Student: The target is the bacterial hydrogenase assembly protein HupF: MCLAVPGKIISITGEDPLMRSGKVSFGGVLKNVSLAYVPQAKVGDYAIIHVGFAISLIDEEEAQQTLDDLKKLAS

The starting nanobody is: QVQLVESGGGLVQAGGSLRLSCAASGSISSGPGTGWYRQAPGKQRELVATITTLGVITYADSVKGRFTISRDNAKNTVYLQMNSLKPEDTAVYYCRHVQIRGSRLVSYWGQGTQVTVSS

Structure prediction before any mutation:
Amino acid sequence: MCLAVPGKIISITGEDPLMRSGKVSFGGVLKNVSLAYVPQAKVGDYAIIHVGFAISLIDEEEAQQTLDDLKKLAS
Amino acid sequence: QVQLVESGGGLVQAGGSLRLSCAASGSISSGPGTGWYRQAPGKQRELVATITTLGVITYADSVKGRFTISRDNAKNTVYLQMNSLKPEDTAVYYCRHVQIRGSRLVSYWGQGTQVTVSS
Repeated sequence: MCLAVPGKIISITGEDPLMRSGKVSFGGVLKNVSLAYVPQAKVGDYAIIHVGFAISLIDEEEAQQTLDDLKKLAS
Repeated sequence: QVQLVESGGGLVQAGGSLRLSCAASGSISSGPGTGWYRQAPGKQRELVATITTLGVITYADSVKGRFTISRDNAKNTVYLQMNSLKPEDTAVYYCRHVQIRGSRLVSYWGQGTQVTVSS
């Protein structure tokens, strides 16, 4: 868990706060995660994902900076 | 398996207070969390309050400012403090724990405890 890659929330399912989930995109890969820890989350938000949960939201600028930083490490 | 037992219900005058307890026989430390729901006669079960294993709390609008959900990890118990009770709070109150098992969310429900608020 050394690298945190932000994922973009593509869709949200469920009205119950404990059952709320979303599909999150990680560079083209979709994962279904629980959104129970981030009740304010909306489609289009970026989230930090840990072990099947979105644990925090970050703004688009911060997410883009993180993605840019990861590209530099891969080069 | 998680088994949940609610307690603390009863008859109370309007304006009074009750504290509900939800004691678990299995661990409720795995997320996402635990909540209280209620069902009045002839109505659908509705959300009252939830608390996640990270401490994120949600309340129904109808109970905000009057009810407080809390959690005691050492006692494996979740509480609902109900203040300023109104007759419309009369219902059977249920505890629910939701946890991830593998890739699925699994719900465990208690049997419920009756709360009756007299005018």

Tutor: Every structure and outcome here is a prediction, with no measured affinity behind it.

Student: Numbering sequentially along each chain, what happens when the nanobody gets methionine in place of both Gly33 and Arg96?

Tutor: The modelled interface deteriorates sharply, and no reliable pose emerges. Arg96, in CDR3, had formed a salt bridge with the target's Asp16, which uncharged methionine cannot do. Gly33, in CDR1, only grazed the target's Leu18 and may have little room to grow. Either mutation could be responsible.

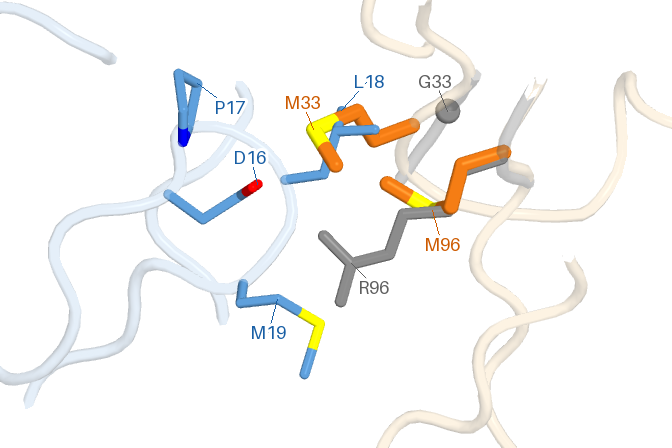
Methionines at 33 and 96, laid onto the earlier pose near the target's Asp16, Leu18 and Met19, with old side chains gray, new ones orange and target residues blue. These views use one predicted model apiece and draw its polar contacts as dashes; the description keeps to bonds found in a majority of the models.

Student: What about leucine in place of Thr34 and isoleucine in place of Leu105?

Tutor: The modelled interface deteriorates, again without a dependable pose. Thr34 in CDR1 brushed the target's Leu18, and Leu105 in CDR3 rested against its Met19. Both replacements are hydrophobic, so shape may be the difficulty. The starting design remains the incumbent.

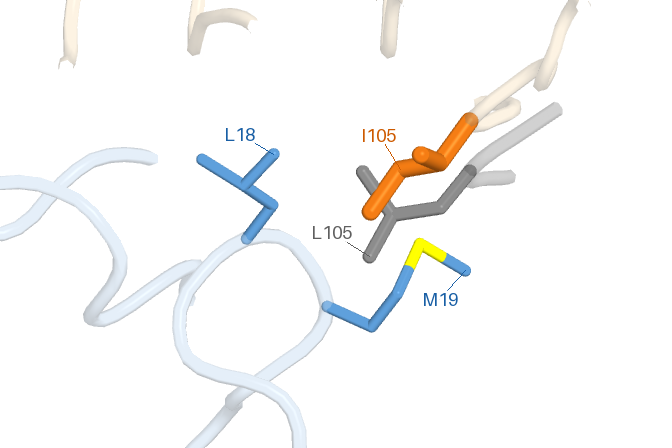
Isoleucine in place of Leu105, near the target's Leu18 and Met19.

Student: And arginine in place of Leu54, with tryptophan in place of Ile100?

Tutor: This round improves the modelled interface, and both mutations carry forward. In CDR2, Arg54 keeps leucine's contact with the target's Tyr37 and adds a hydrogen bond to the backbone of its Ile55. In CDR3, Ile100 met only the target's Phe53, whereas tryptophan's broad ring also covers Val33 and Ser34. Both plausibly help.

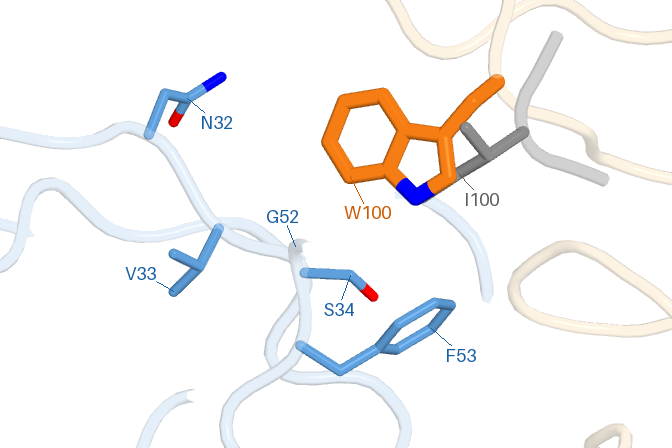
Tryptophan in place of Ile100, beside the target's Val33, Ser34 and Phe53.

Student: How does CDR1 take proline in place of Gly31 and glycine in place of Pro32?

Tutor: The modelled interface deteriorates greatly. Pro31 leans on the target's Tyr37 and Phe53, which glycine had only skimmed, and Gly32 makes a backbone hydrogen bond to that tyrosine. But Pro32's contacts with the target's Leu18 and Phe53 vanish. Moving the rigid ring probably uncovers that hydrophobic patch and may reshape the loop.

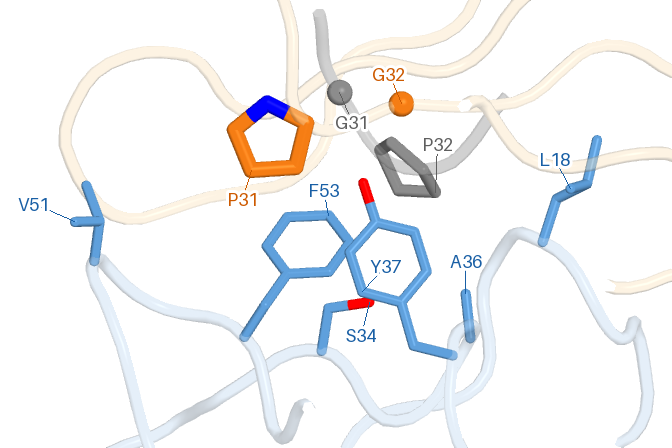
Proline at 31 and glycine at 32, near the target's Leu18, Tyr37 and Phe53.

Student: Suppose serine goes in place of both Thr34 and Thr53?

Tutor: A large deterioration of the modelled interface follows, with no trustworthy pose. Thr53, in CDR2, was hydrogen-bonded to the target's Tyr37, while Thr34 hardly reached the target. Serine retains the hydroxyl, so the old contacts explain little. The missing methyl groups might have steadied the loops.

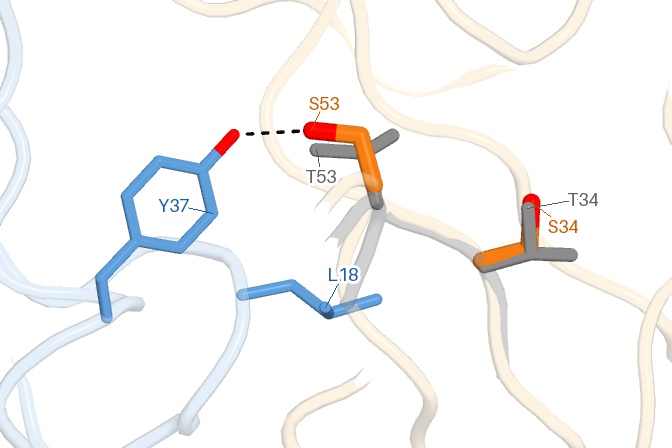
Serines in place of Thr34 and Thr53, with the target's Leu18 and Tyr37.

Student: What comes of asparagine in place of Gly31 and histidine in place of Thr50?

Tutor: The modelled interface deteriorates severely, leaving the pose uncertain. Thr50, in CDR2, sat against the target's Pro17 and Leu18, where a larger polar ring may not fit. Asn31 could also disturb CDR1.

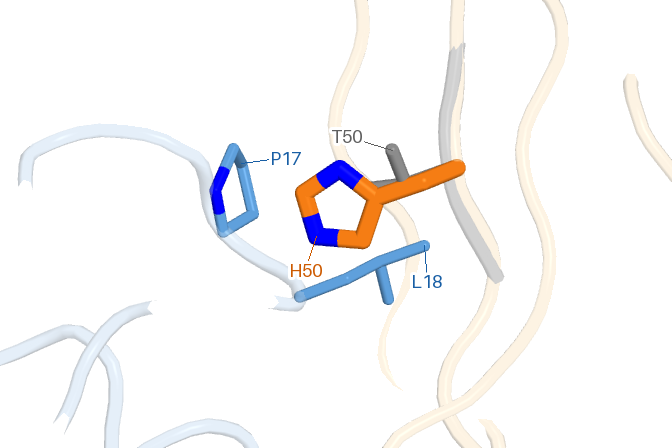
Histidine in place of Thr50, laid onto the earlier pose beside the target's Pro17 and Leu18.

Student: And lysine in place of Thr50, with phenylalanine in place of Ser107?

Tutor: Here too the modelled interface deteriorates steeply, and the pose is unresolved. Ser107, in CDR3, had only fringed the target's Met19. Lysine brings length and charge to the nonpolar Pro17 and Leu18. Together with histidine, it suggests position 50 needs to stay compact, though neither mutation comes alone.

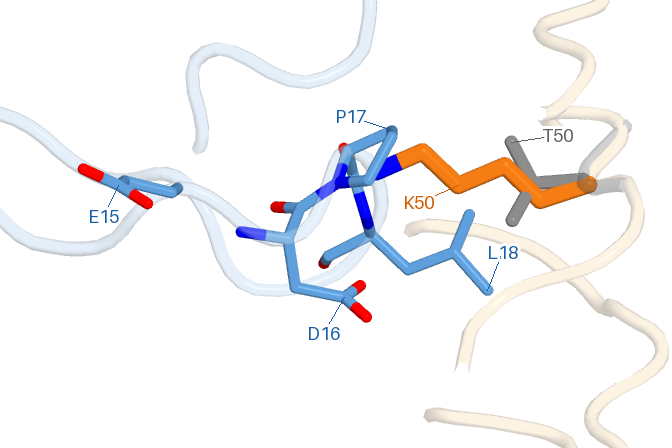
Lysine in place of Thr50, laid onto the earlier pose near the target's Asp16, Pro17 and Leu18.

Student: What about serine in place of Pro32 and histidine in place of Arg96?

Tutor: The modelled interface deteriorates by a wide margin. Ser32 gives up proline's hold on the target's Leu18 and Phe53. His96, shorter than arginine and mostly neutral, loses the salt bridge to Asp16 and hardly reaches Met19. The nanobody's own framework Tyr37 also stops resting against Asp16. Separate parts of the interface seem to loosen together.

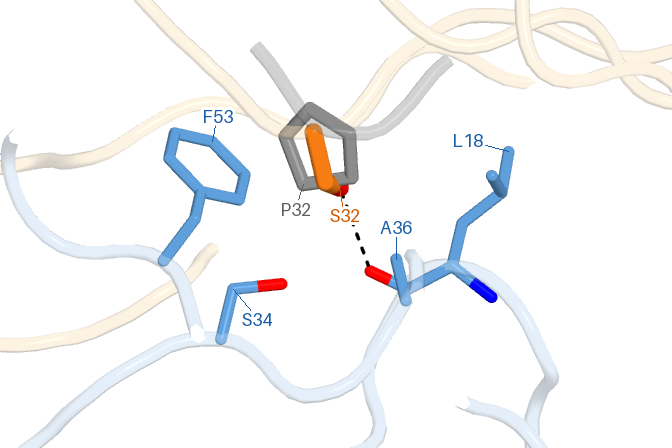
Serine in place of Pro32, near the target's Leu18, Ala36 and Phe53.

Student: How do isoleucine in place of Val56 and aspartate in place of Ser103 fare?

Tutor: The modelled interface improves, making this the incumbent. Ile56, in CDR2, lies against the target's Tyr37 and Pro39, as valine did. Asp103, in CDR3, just brushes the target's Asn32, as serine did. Isoleucine's extra carbon may fill the space better, but the unchanged contacts don't settle the cause.

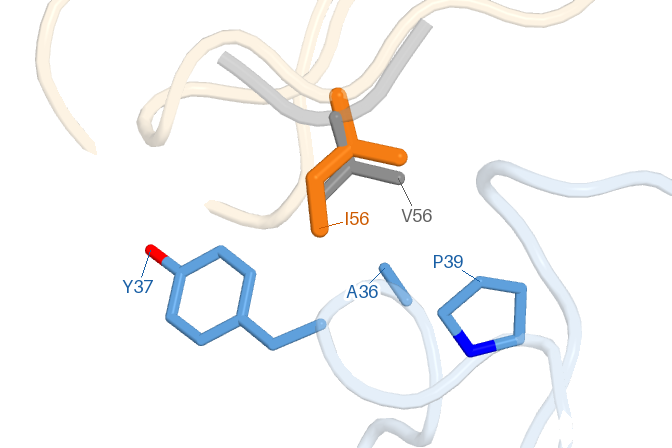
Isoleucine in place of Val56, beside the target's Tyr37 and Pro39.

Student: What happens with glutamine in place of Gly31 and alanine in place of Thr53?

Tutor: The modelled interface holds about level, so the incumbent stays. Ala53 cannot make threonine's hydrogen bond to the target's Tyr37, but Gln31 supplies one and settles against that ring and Phe53. One mutation may be compensating for the other.

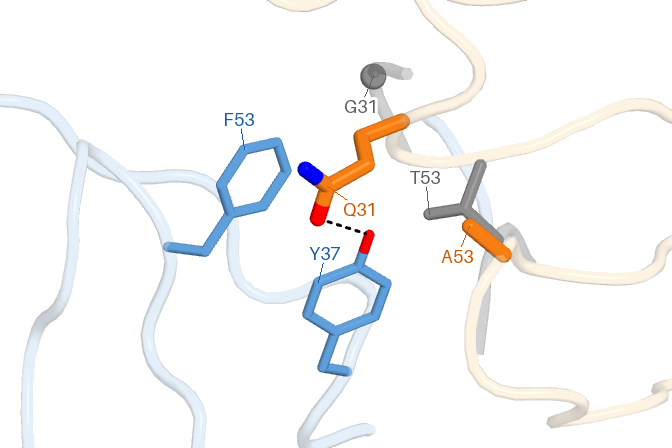
Glutamine at 31 and alanine at 53, with the target's Tyr37 and Phe53.

Student: And asparagine in place of Thr53, with arginine in place of Ile56?

Tutor: That pair makes the modelled interface deteriorate. Asn53 loses the hydrogen bond to the target's Tyr37, and Arg56 keeps Pro39 but leaves the tyrosine. The nanobody's Arg54 also loses its backbone bond to the target. With nothing making up the loss this time, CDR2 appears less firmly seated.

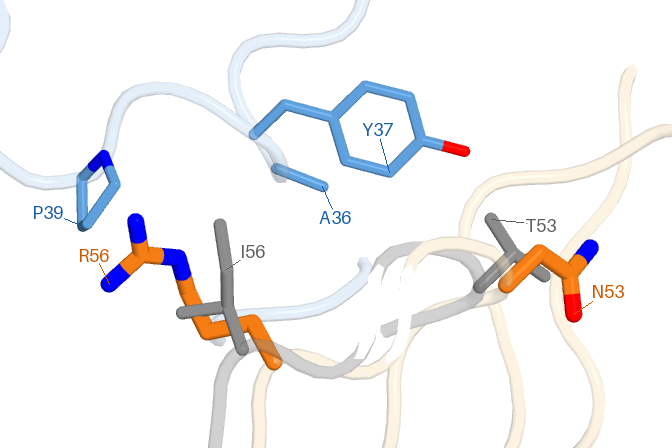
Asparagine at 53 and arginine at 56, near the target's Tyr37 and Pro39.

Student: What about tyrosine in place of Arg96 and isoleucine in place of Leu105?

Tutor: There is little change in the modelled interface, and neither mutation is kept. Tyr96 trades the salt bridge for a hydrogen bond to the target's Asp16, and lies along Leu18 and Met19. Reaching Asp16 with a donor may therefore matter more than charge. Ile105 maintains the Met19 contact, which casts suspicion on Leu34 in their earlier pairing, although the background differs.

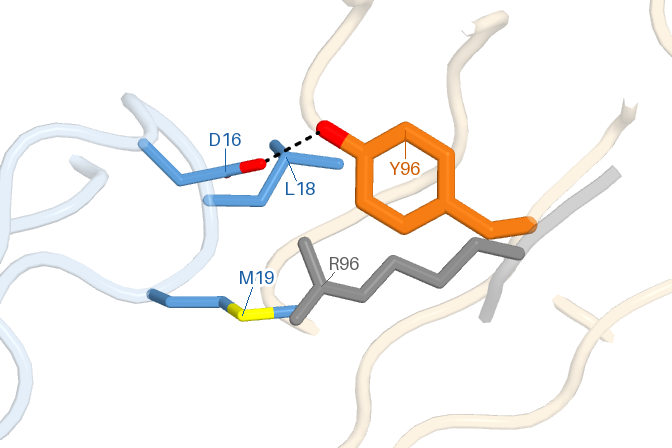
Tyrosine in place of Arg96, with the target's Asp16, Leu18 and Met19.

Student: Suppose tryptophan goes in place of Pro32, and methionine in place of Asp103?

Tutor: The modelled interface deteriorates heavily, with no credible pose. Proline's place against the target's Leu18 and Phe53 may be too tight for tryptophan. Asp103 had little contact to lose, but an effect of Met103 cannot be excluded.

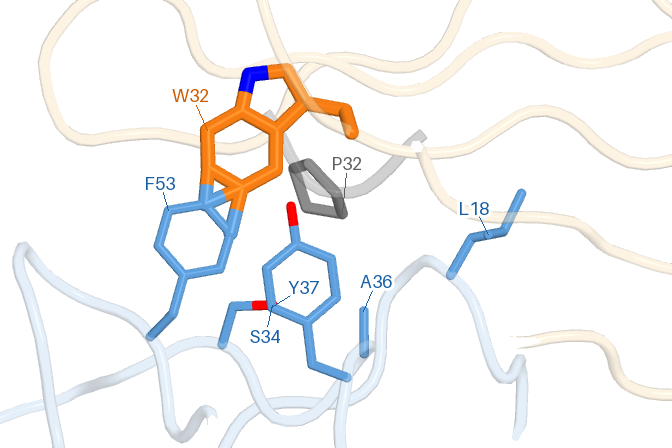
Tryptophan in place of Pro32, near the target's Leu18, Tyr37 and Phe53.

Student: What follows from leucine in place of Arg54 and valine in place of Ile56, restoring the original residues?

Tutor: The modelled interface deteriorates markedly. Both still touch the target's Tyr37, and Val56 keeps Pro39, but leucine's side chain cannot hydrogen-bond to the backbone of Ile55. Since the nanobody retains Trp100 and Asp103, the CDR2 pair matters in its own right, though each residue's share is unknown.

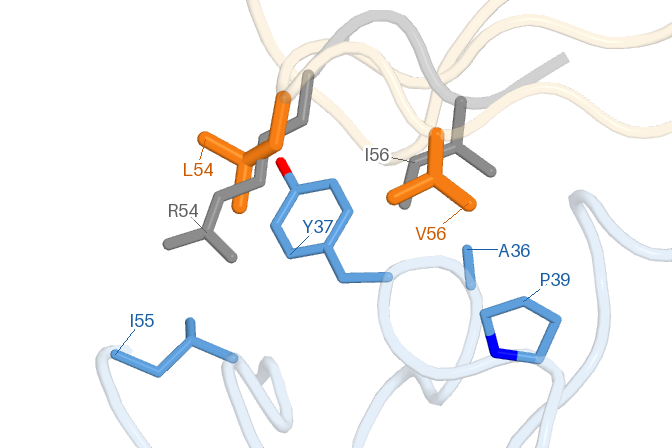
Leucine at 54 and valine at 56, with the target's Tyr37, Pro39 and Ile55.

Student: And proline in place of Leu105, with glutamate in place of Ser107?

Tutor: An improvement in the modelled interface makes this the incumbent. Pro105 preserves the contact with the target's Met19, and Glu107 remains peripheral. The nanobody's Trp100 gains contact with the target's Ser21 and a hydrogen bond to the Gly52 backbone. Proline may stiffen CDR3 usefully, but those same gains appear in the level Tyr96 round, so contacts alone don't explain the result.

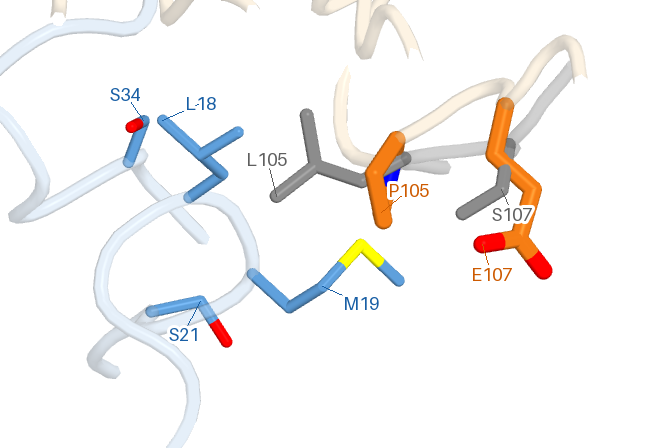
Proline at 105 and glutamate at 107, near the target's Met19 and Ser21.

Student: How about threonine in place of Ile28 and valine in place of Pro32?

Tutor: The modelled interface is essentially unchanged, and the incumbent stands. Position 28, in CDR1, has no lasting target contact either way. Val32 keeps the target's Leu18 and Phe53, while the nanobody's Thr52 takes over the contact with Ala36. A compact hydrophobic side chain seems sufficient at 32, even without proline's ring.

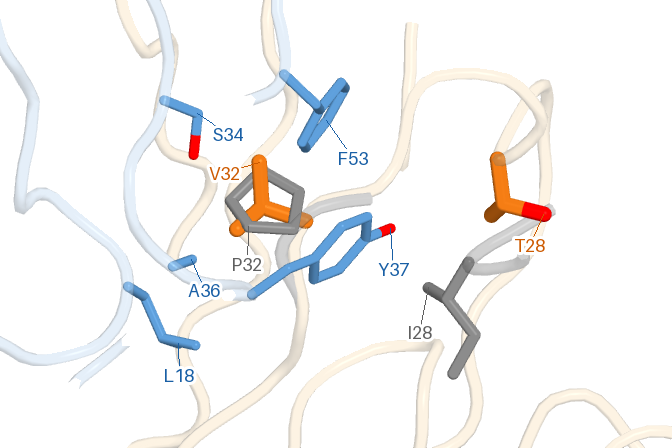
Threonine at 28 and valine at 32, with the target's Leu18, Ala36 and Phe53.

Student: What about glutamine in place of Pro32 and serine in place of Val98?

Tutor: The modelled interface deteriorates, although both new residues hydrogen-bond to the backbone of the target's Leu18. In CDR3, Ser98 loses valine's contact with Met19, and Trp100 lets go of the target's Gly52. The new bonds probably fail to repay the cost of burying polar groups against a hydrophobic surface.

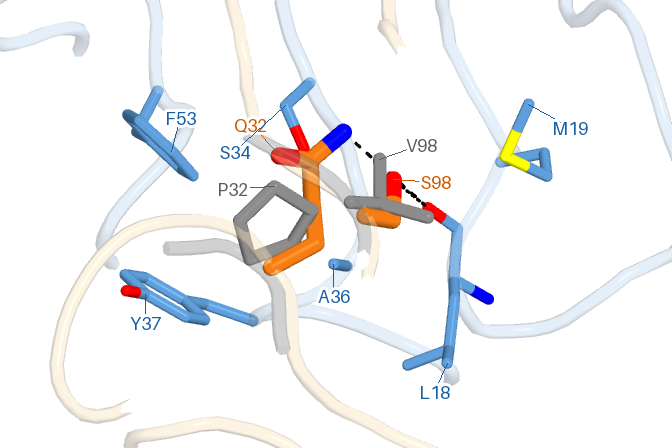
Glutamine at 32 and serine at 98, near the target's Leu18, Met19 and Phe53.

Student: Which design is best overall?

Tutor: The one carrying Arg54, Ile56, Trp100, Asp103, Pro105 and Glu107. Its modelled interface is confidently placed and greatly improved over the start: QVQLVESGGGLVQAGGSLRLSCAASGSISSGPGTGWYRQAPGKQRELVATITTRGIITYADSVKGRFTISRDNAKNTVYLQMNSLKPEDTAVYYCRHVQWRGDRPVEYWGQGTQVTVSS

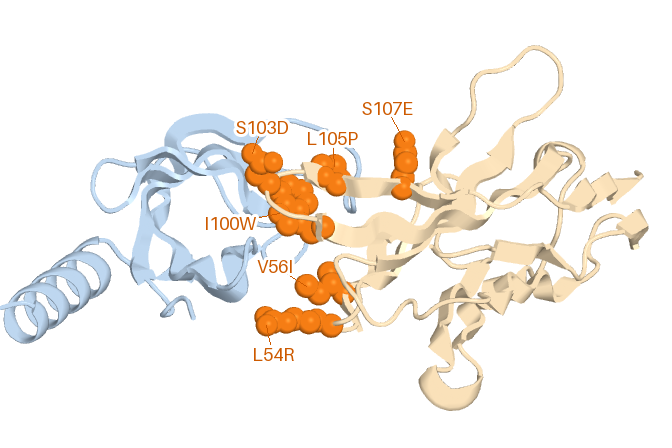
The final complex, with the target pale blue, the nanobody pale orange and side chains that differ from the start as orange spheres.

Student: So what does this target want from a binder?

Tutor: The predictions favor close hydrophobic cover of the target's loop from Pro17 to Met19. The nanobody provides it with framework Leu47, Thr58, a compact Thr50, Val98 and Pro105, plus proline or valine at 32, which also reaches the target's Phe53. The target's Asp16 suits a long donor at 96, arginine or tyrosine, alongside the nanobody's Tyr37.

Around the target's Tyr37, they favor a hydrogen-bond partner such as Thr53, flanked by Arg54 reaching toward the target's Ile55 and by Ile56 against its Pro39. Tryptophan at 100 supplies a broad aromatic face across the target's Val33, Ser34, Gly52 and Phe53.

Because the mutations come in pairs, the cautions are inferences. The predictions disfavor bulk at 50, tiny, polar or very large residues at 32, changes to Thr34, and leaving the target's Asp16 or Tyr37 short of a partner. They also argue against trading hydrophobic fit for extra hydrogen bonds around the target's Leu18 and Met19.